Q: The target is single-strand DNA-binding protein (RFA1, RPA1, rpa).

Target sequence: MTTIDEAKNMRSGINVEGTVERKSEVRNVNTKAGSTVDVADAMLVDNGMEIKITLWAEDANNIQNGDKIKIENGYTNEFKGEVQLGKGKFGKLEKI

Starting binder: MTDEQKRRFRDLRREYREVRGQLLAHLAQDPGDAGLRRGMQYMREFYPEPVADVREAFSPDAAMYYLDEANSLVAALELIVREYRARQ

The predicted pose of the binder on its target:
Amino acid sequence: MTTIDEAKNMRSGINVEGTVERKSEVRNVNTKAGSTVDVADAMLVDNGMEIKITLWAEDANNIQNGDKIKIENGYTNEFKGEVQLGKGKFGKLEKI
Amino acid sequence: MTDEQKRRFRDLRREYREVRGQLLAHLAQDPGDAGLRRGMQYMREFYPEPVADVREAFSPDAAMYYLDEANSLVAALELIVREYRARQ
């Protein structure tokens, strides 16, 4: 398990815990003709540290503000100068 | 797609090519390694259109989804290579 600030300096294989805060409304986006997916943005917060996360599909609907979650085998992406945490296809997200 | 998303796809394509090359080189020297073989399987099963030649046809939201998929693949392969090297 790493801290959120340590995770910001990593690329892959990230294992972090925290509380979900400031979750956006869920929106439905078109990916391809006839295909859609739900998405929401939130912050993962722990020990005064925070990182933006994106919640896709079932996670977008099942995870709420106040939930404590663990991400295993996550990764980071830098976009518009902001480092964001992702679970991706190969990671796991679970409520704890 | 936004200009920032286009830049991110180009960067991910470069990163993918680099880690793919590293993985394949290690696999040629150690073809039985389970981790490297799993990485090869990921590349075969996971052909992300966004890692290939990027088109402006995607909306910003669709591009965000495919950027996430491409990031996920590249990150998984980088971990495989890093862990393999740590075992050597």

A: All structures and outcomes here are predicted by a model, and none comes from an experiment.

Q: What does the binder change E78->R do?

A: It scores far above the start and becomes the template, the design that further changes build on. On helix 3, a salt bridge to target R11 gives way to two neighboring positive charges, which does not explain the gain. New contacts elsewhere may help: binder S72 hydrogen-bonds to the target's K87 backbone, and binder A75 and L79 reach target N73.

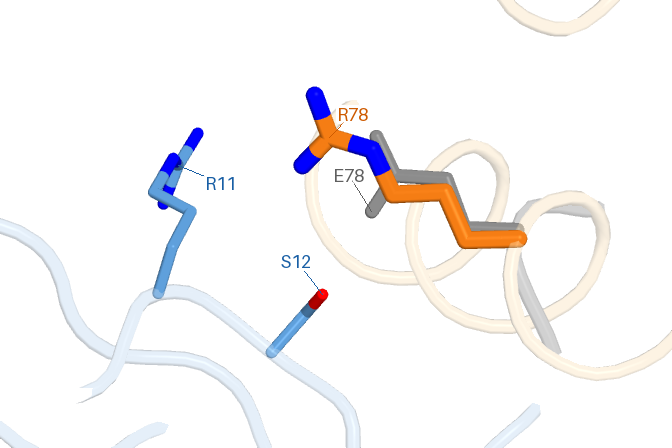
E78->R near target R11 and S12, with the old binder overlaid on the new pose, the old side chain gray, the new one orange and target residues blue. These views use one predicted model apiece and draw its polar contacts as dashes; the text counts only contacts that most of the models share.

Q: What about E15->D + D68->E?

A: The pair ranks far lower, so the template stays. The shorter acid on helix 1 still pairs with target R11, and the longer one on helix 3 still touches target W56 and Y75. Binder N71 and A75 lose hydrogen bonds to target R11 and N73, so side-chain length may matter even when charge is preserved.

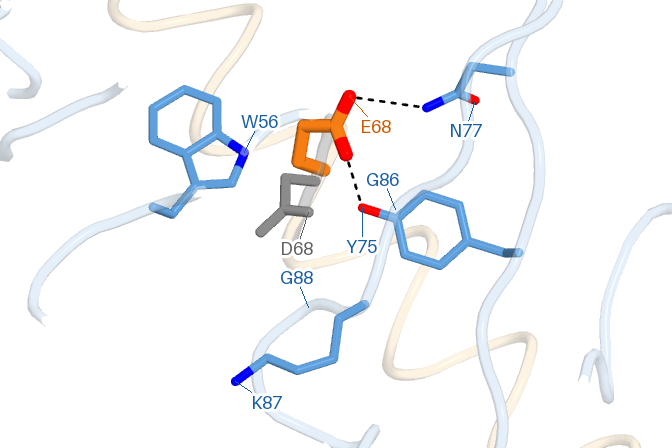
D68->E near target W56, Y75 and N77.

Q: And Y65->F + D68->L?

A: This step scores far below the template. Binder Y65 lies against target T31, V37 and W56, and binder D68 hydrogen-bonds to target Y75. Both replacements remove polar groups, but the variant cannot be placed reliably, so its contacts are unknown.

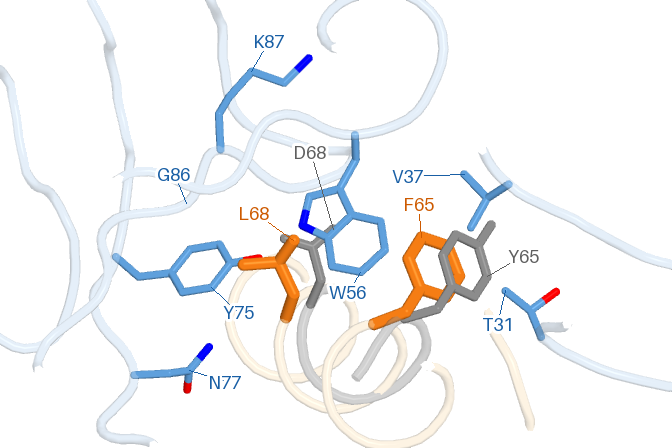
Y65->F + D68->L near target T31, V37, W56 and Y75.

Q: How does M64->R + N71->Q fare?

A: It ranks lower. On helix 3, arginine keeps methionine's contact with target W56 and adds a salt bridge to target D41, but approaches the target's positive R27. Glutamine trades a hydrogen bond to target R11 for one to the target's T76 backbone. The repulsion or the lost bond could outweigh the additions.

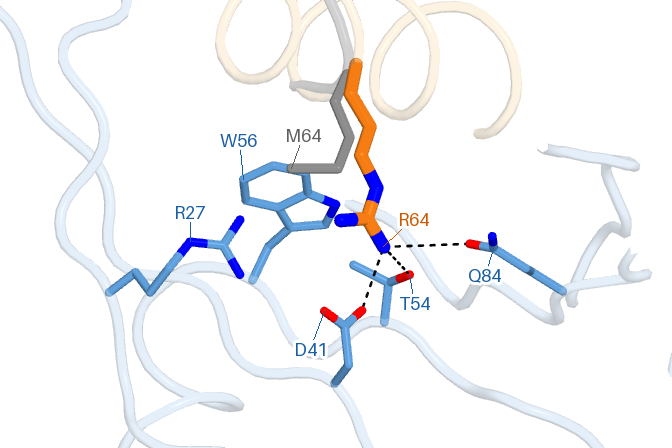
M64->R near target R27, D41, T54 and W56.

Q: What comes of Q41->R + Y42->M?

A: This helix 2 pair is predicted to boost binding and joins the template. Position 41 has no lasting target contact either way, and methionine rests on target F90 as tyrosine does. Binder R8 also gains contact with target F79. A flexible side chain may suit F90 better, but neither change is isolated.

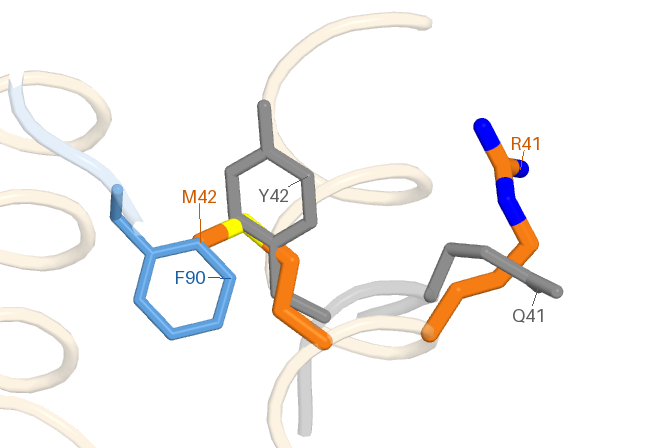
Q41->R + Y42->M with target F90.

Q: And R8->K + P50->L + F58->E?

A: The trio ranks higher and is carried forward. On helix 1, lysine keeps arginine's contacts with target F79 and the target's E78 backbone. Positions 50, on helix 2, and 58, in a loop, have no stable target contact before or after. The benefit may be indirect, since binder D53 and Y66 now engage target K32, although binder E69 loses its salt bridge to target K89.

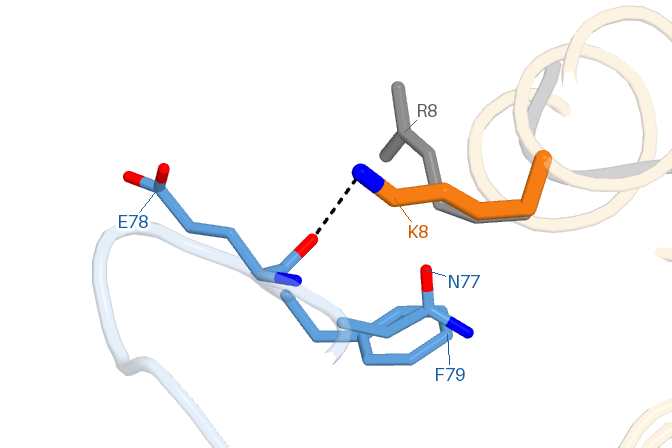
R8->K near target N77, E78 and F79.

Q: What does L67->A do?

A: It ranks about level with the template and is not kept. This helix 3 leucine only grazes target Y75, and alanine makes no lasting contact, so the larger side chain seems to add little.

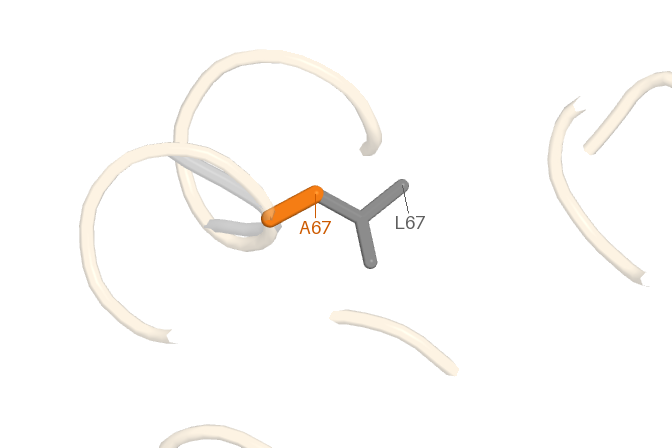
L67->A, with no target residue close enough to draw.

Q: How about Y66->W?

A: Tryptophan scores below tyrosine. Both sit against target T31 and K32 from helix 3, and tryptophan adds a hydrogen bond to the T31 backbone. However, binder E49 loses its salt bridge to K32, so the larger ring may disturb that lysine's surroundings.

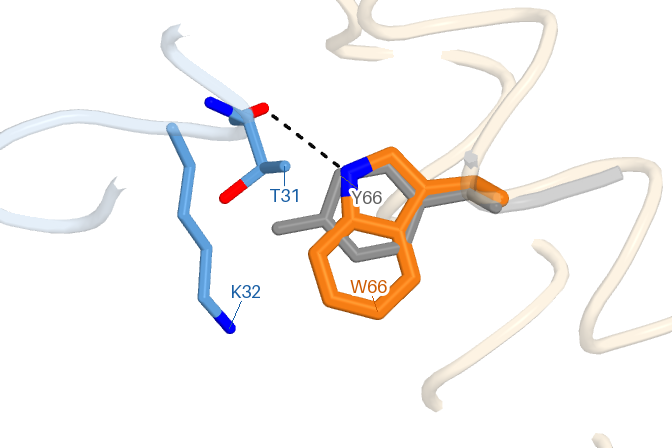
Y66->W near target T31 and K32.

Q: What happens with R78->E?

A: The reversal is predicted to diminish binding greatly, in agreement with the first step. Glutamate removes the like-charge pairing, touches target R11 and hydrogen-bonds to target S12, so local contacts again fail to explain the preference. Farther away, binder K8 loses contact with target F79, and binder E49 its bridge to target K32.

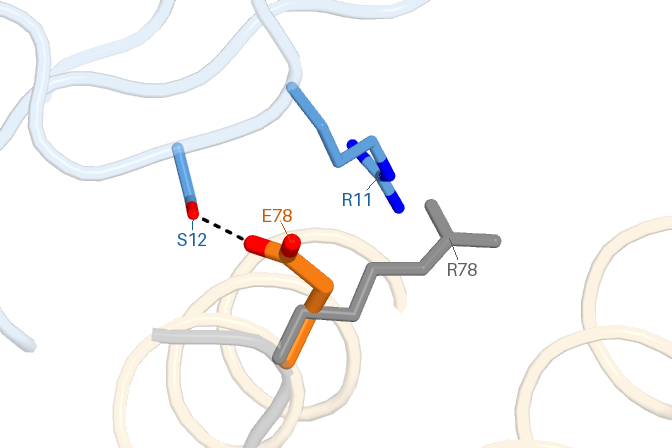
R78->E near target R11 and S12, with the old binder overlaid on the new pose.

Q: And S72->I + L73->Y?

A: Together they rank lower. On helix 3, serine hydrogen-bonds to the backbone of target K87, K89, F90 and G91. Isoleucine has no hydroxyl and touches that loop without those bonds. This is a plausible cause, though tyrosine, which keeps leucine's contact with target F90 and adds a bond to K89, may contribute.

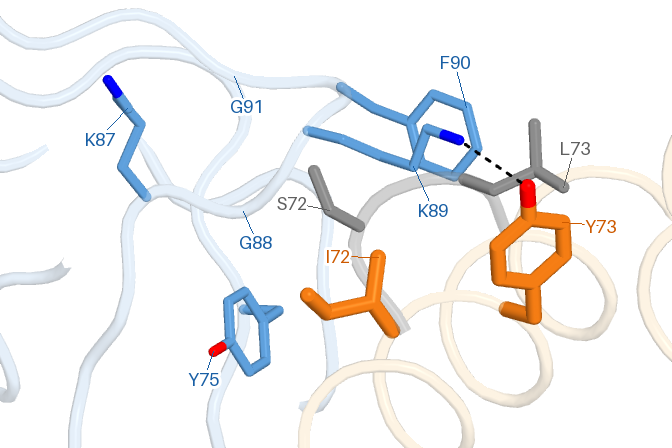
S72->I + L73->Y near target Y75 and K87 through G91.

Q: Where does M42->F + A75->Q land?

A: It scores far below the template. Phenylalanine meets target F90 just as methionine does. Glutamine presses against target S12 and Y75, while alanine's backbone bond to target N73 disappears, as does binder N71's bond to target R11. Extra bulk at either site may shift the fit.

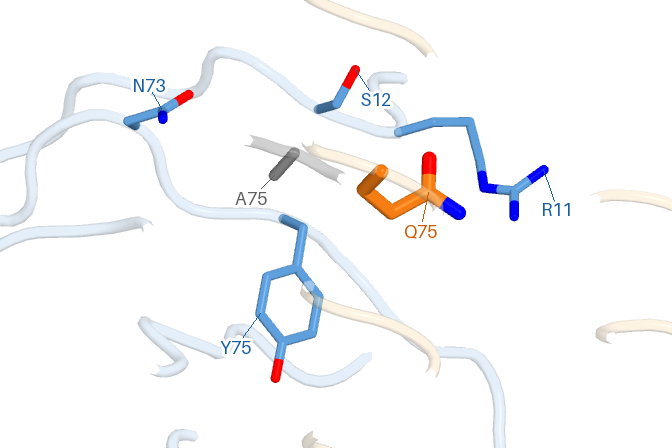
A75->Q near target R11, S12, N73 and Y75.

Q: What about K8->R + D61->E + M64->R?

A: This step ranks lower. Position 8 gives up target E78 and F79 and only brushes target N77. Position 61, on helix 3, keeps its salt bridge to target R27, while binder R64 again bridges to target D41 close to R27. As in the earlier R64 variant, binder D68 loses its side-chain bond to target Y75, but neither step isolates the cause.

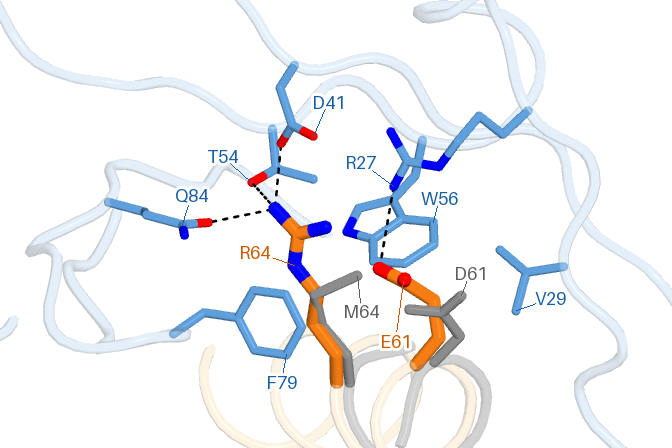
D61->E + M64->R near target R27, V29, D41 and W56.

Q: How does Y65->I + E69->D compare?

A: It is predicted to diminish binding sharply. On helix 3, isoleucine keeps target V37 and W56 but exchanges T31 for V29. Aspartate stays against target K89 and adds a bond to its backbone. Losing tyrosine's broad ring and hydroxyl may be the cost, though the shorter acid could also matter.

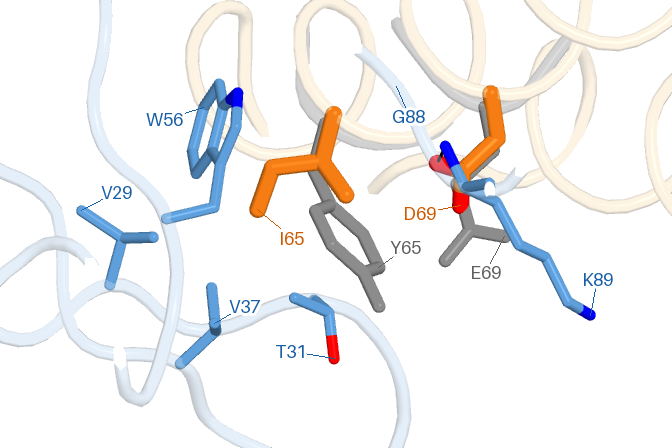
Y65->I + E69->D near target V29, T31, V37, W56 and K89.

Q: And D53->P + Y66->F?

A: That ranks far lower. Proline replaces a salt bridge to target K32 with simple contact and, lacking a backbone NH, may strain helix 2. Phenylalanine retains tyrosine's contacts with target T31 and K32.

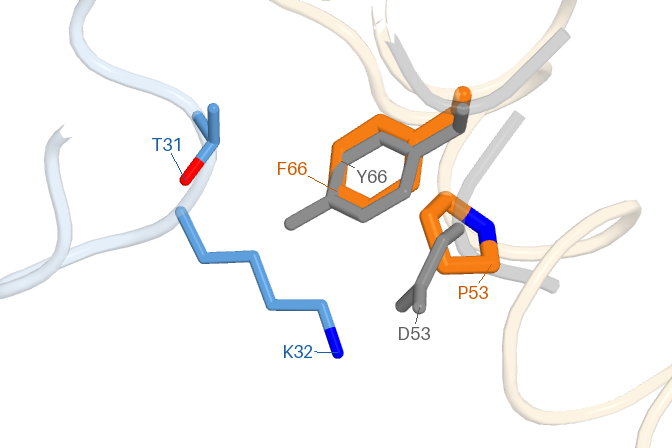
D53->P + Y66->F near target T31 and K32.

Q: What comes of K8->R + E49->R + D68->G?

A: The combination scores below the template. Binder R8 leaves target E78 and F79 for the like-charged target R11, and reversing the charge at 49, on helix 2, removes a salt bridge to target K32. Glycine, with no side chain, loses aspartate's hydrogen bond to target Y75. Any of these could contribute.

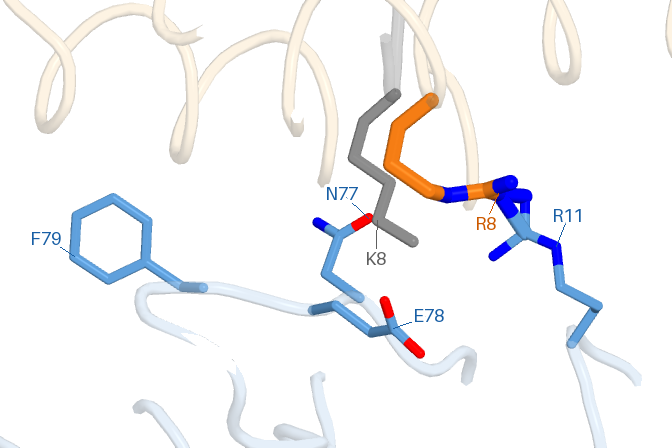
K8->R near target R11, N77, E78 and F79.

Q: How about D61->Y + D68->N + R82->Y?

A: It ranks far lower. Tyrosine at 61 hydrogen-bonds to target R27 and D41 but cannot form the salt bridge to R27. Asparagine bonds to target N77 instead of Y75, and position 82, late in helix 3, loses a faint contact with target G13. Neutralizing the acids may shift the binder, since helix 1 also loses bonds to the target's E78 and K80 backbone.

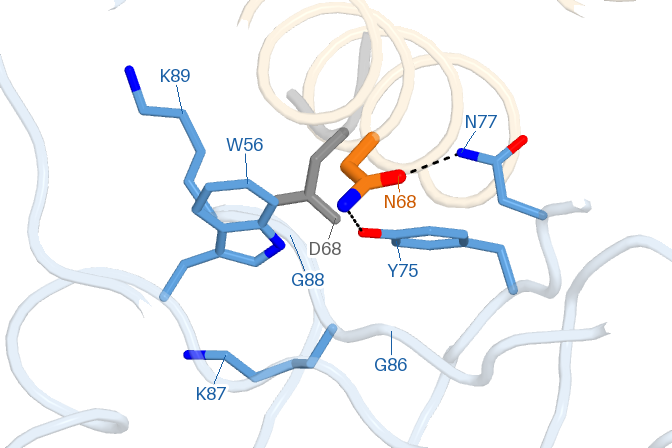
D68->N near target W56, Y75 and N77.

Q: What does Y66->F do alone?

A: It scores below the template. The ring still meets target T31 and K32, so the contacts do not show why the hydroxyl matters. The drop is milder than in the paired step, suggesting that D53->P carries its own cost.

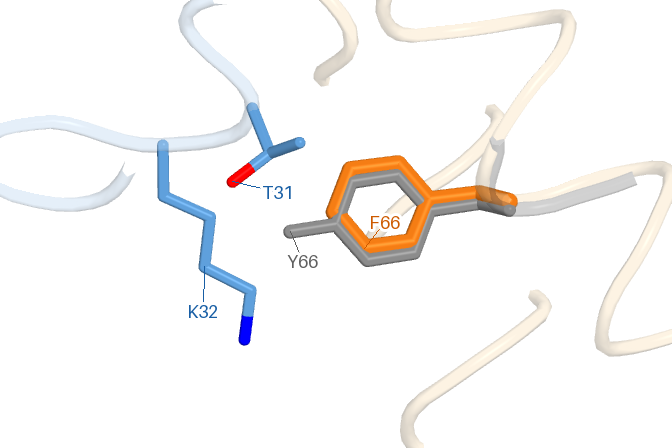
Y66->F near target T31 and K32.

Q: Which design ranks highest overall?

A: The template carrying R8->K + Q41->R + Y42->M + P50->L + F58->E + E78->R, which scores far above the start and has a confidently predicted interface.

Final binder: MTDEQKRKFRDLRREYREVRGQLLAHLAQDPGDAGLRRGMRMMREFYPELVADVREAESPDAAMYYLDEANSLVAALRLIVREYRARQ

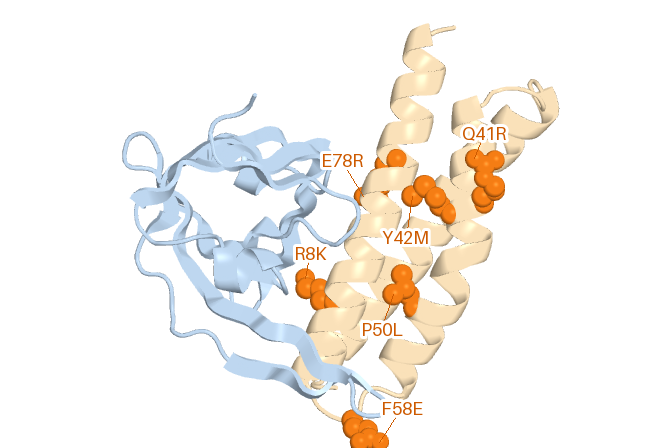
The final complex, with the target pale blue, the binder pale orange and side chains that differ from the start as orange spheres.

Q: What does this target want from a binder?

A: The predictions favor an interface carried by helix 3. Arginine at 78 is the clearest single gain, despite neighboring target R11, and tyrosine at 66 outranks both phenylalanine and tryptophan. Combined changes point less firmly to methionine at 64 and tyrosine at 65 against target W56, aspartates at 61 and 68 for target R27 and Y75, serine at 72 for the target's K87 to G91 loop, and a small alanine at 75. On the other helices, they favor lysine at 8 beside target F79, methionine at 42 on target F90, and acids at 49 and 53 for target K32.

They disfavor glutamate at 78 and, with less certainty, arginine at 64, proline at 53, added bulk at 72 or 75, and replacing binder Y65 or D68.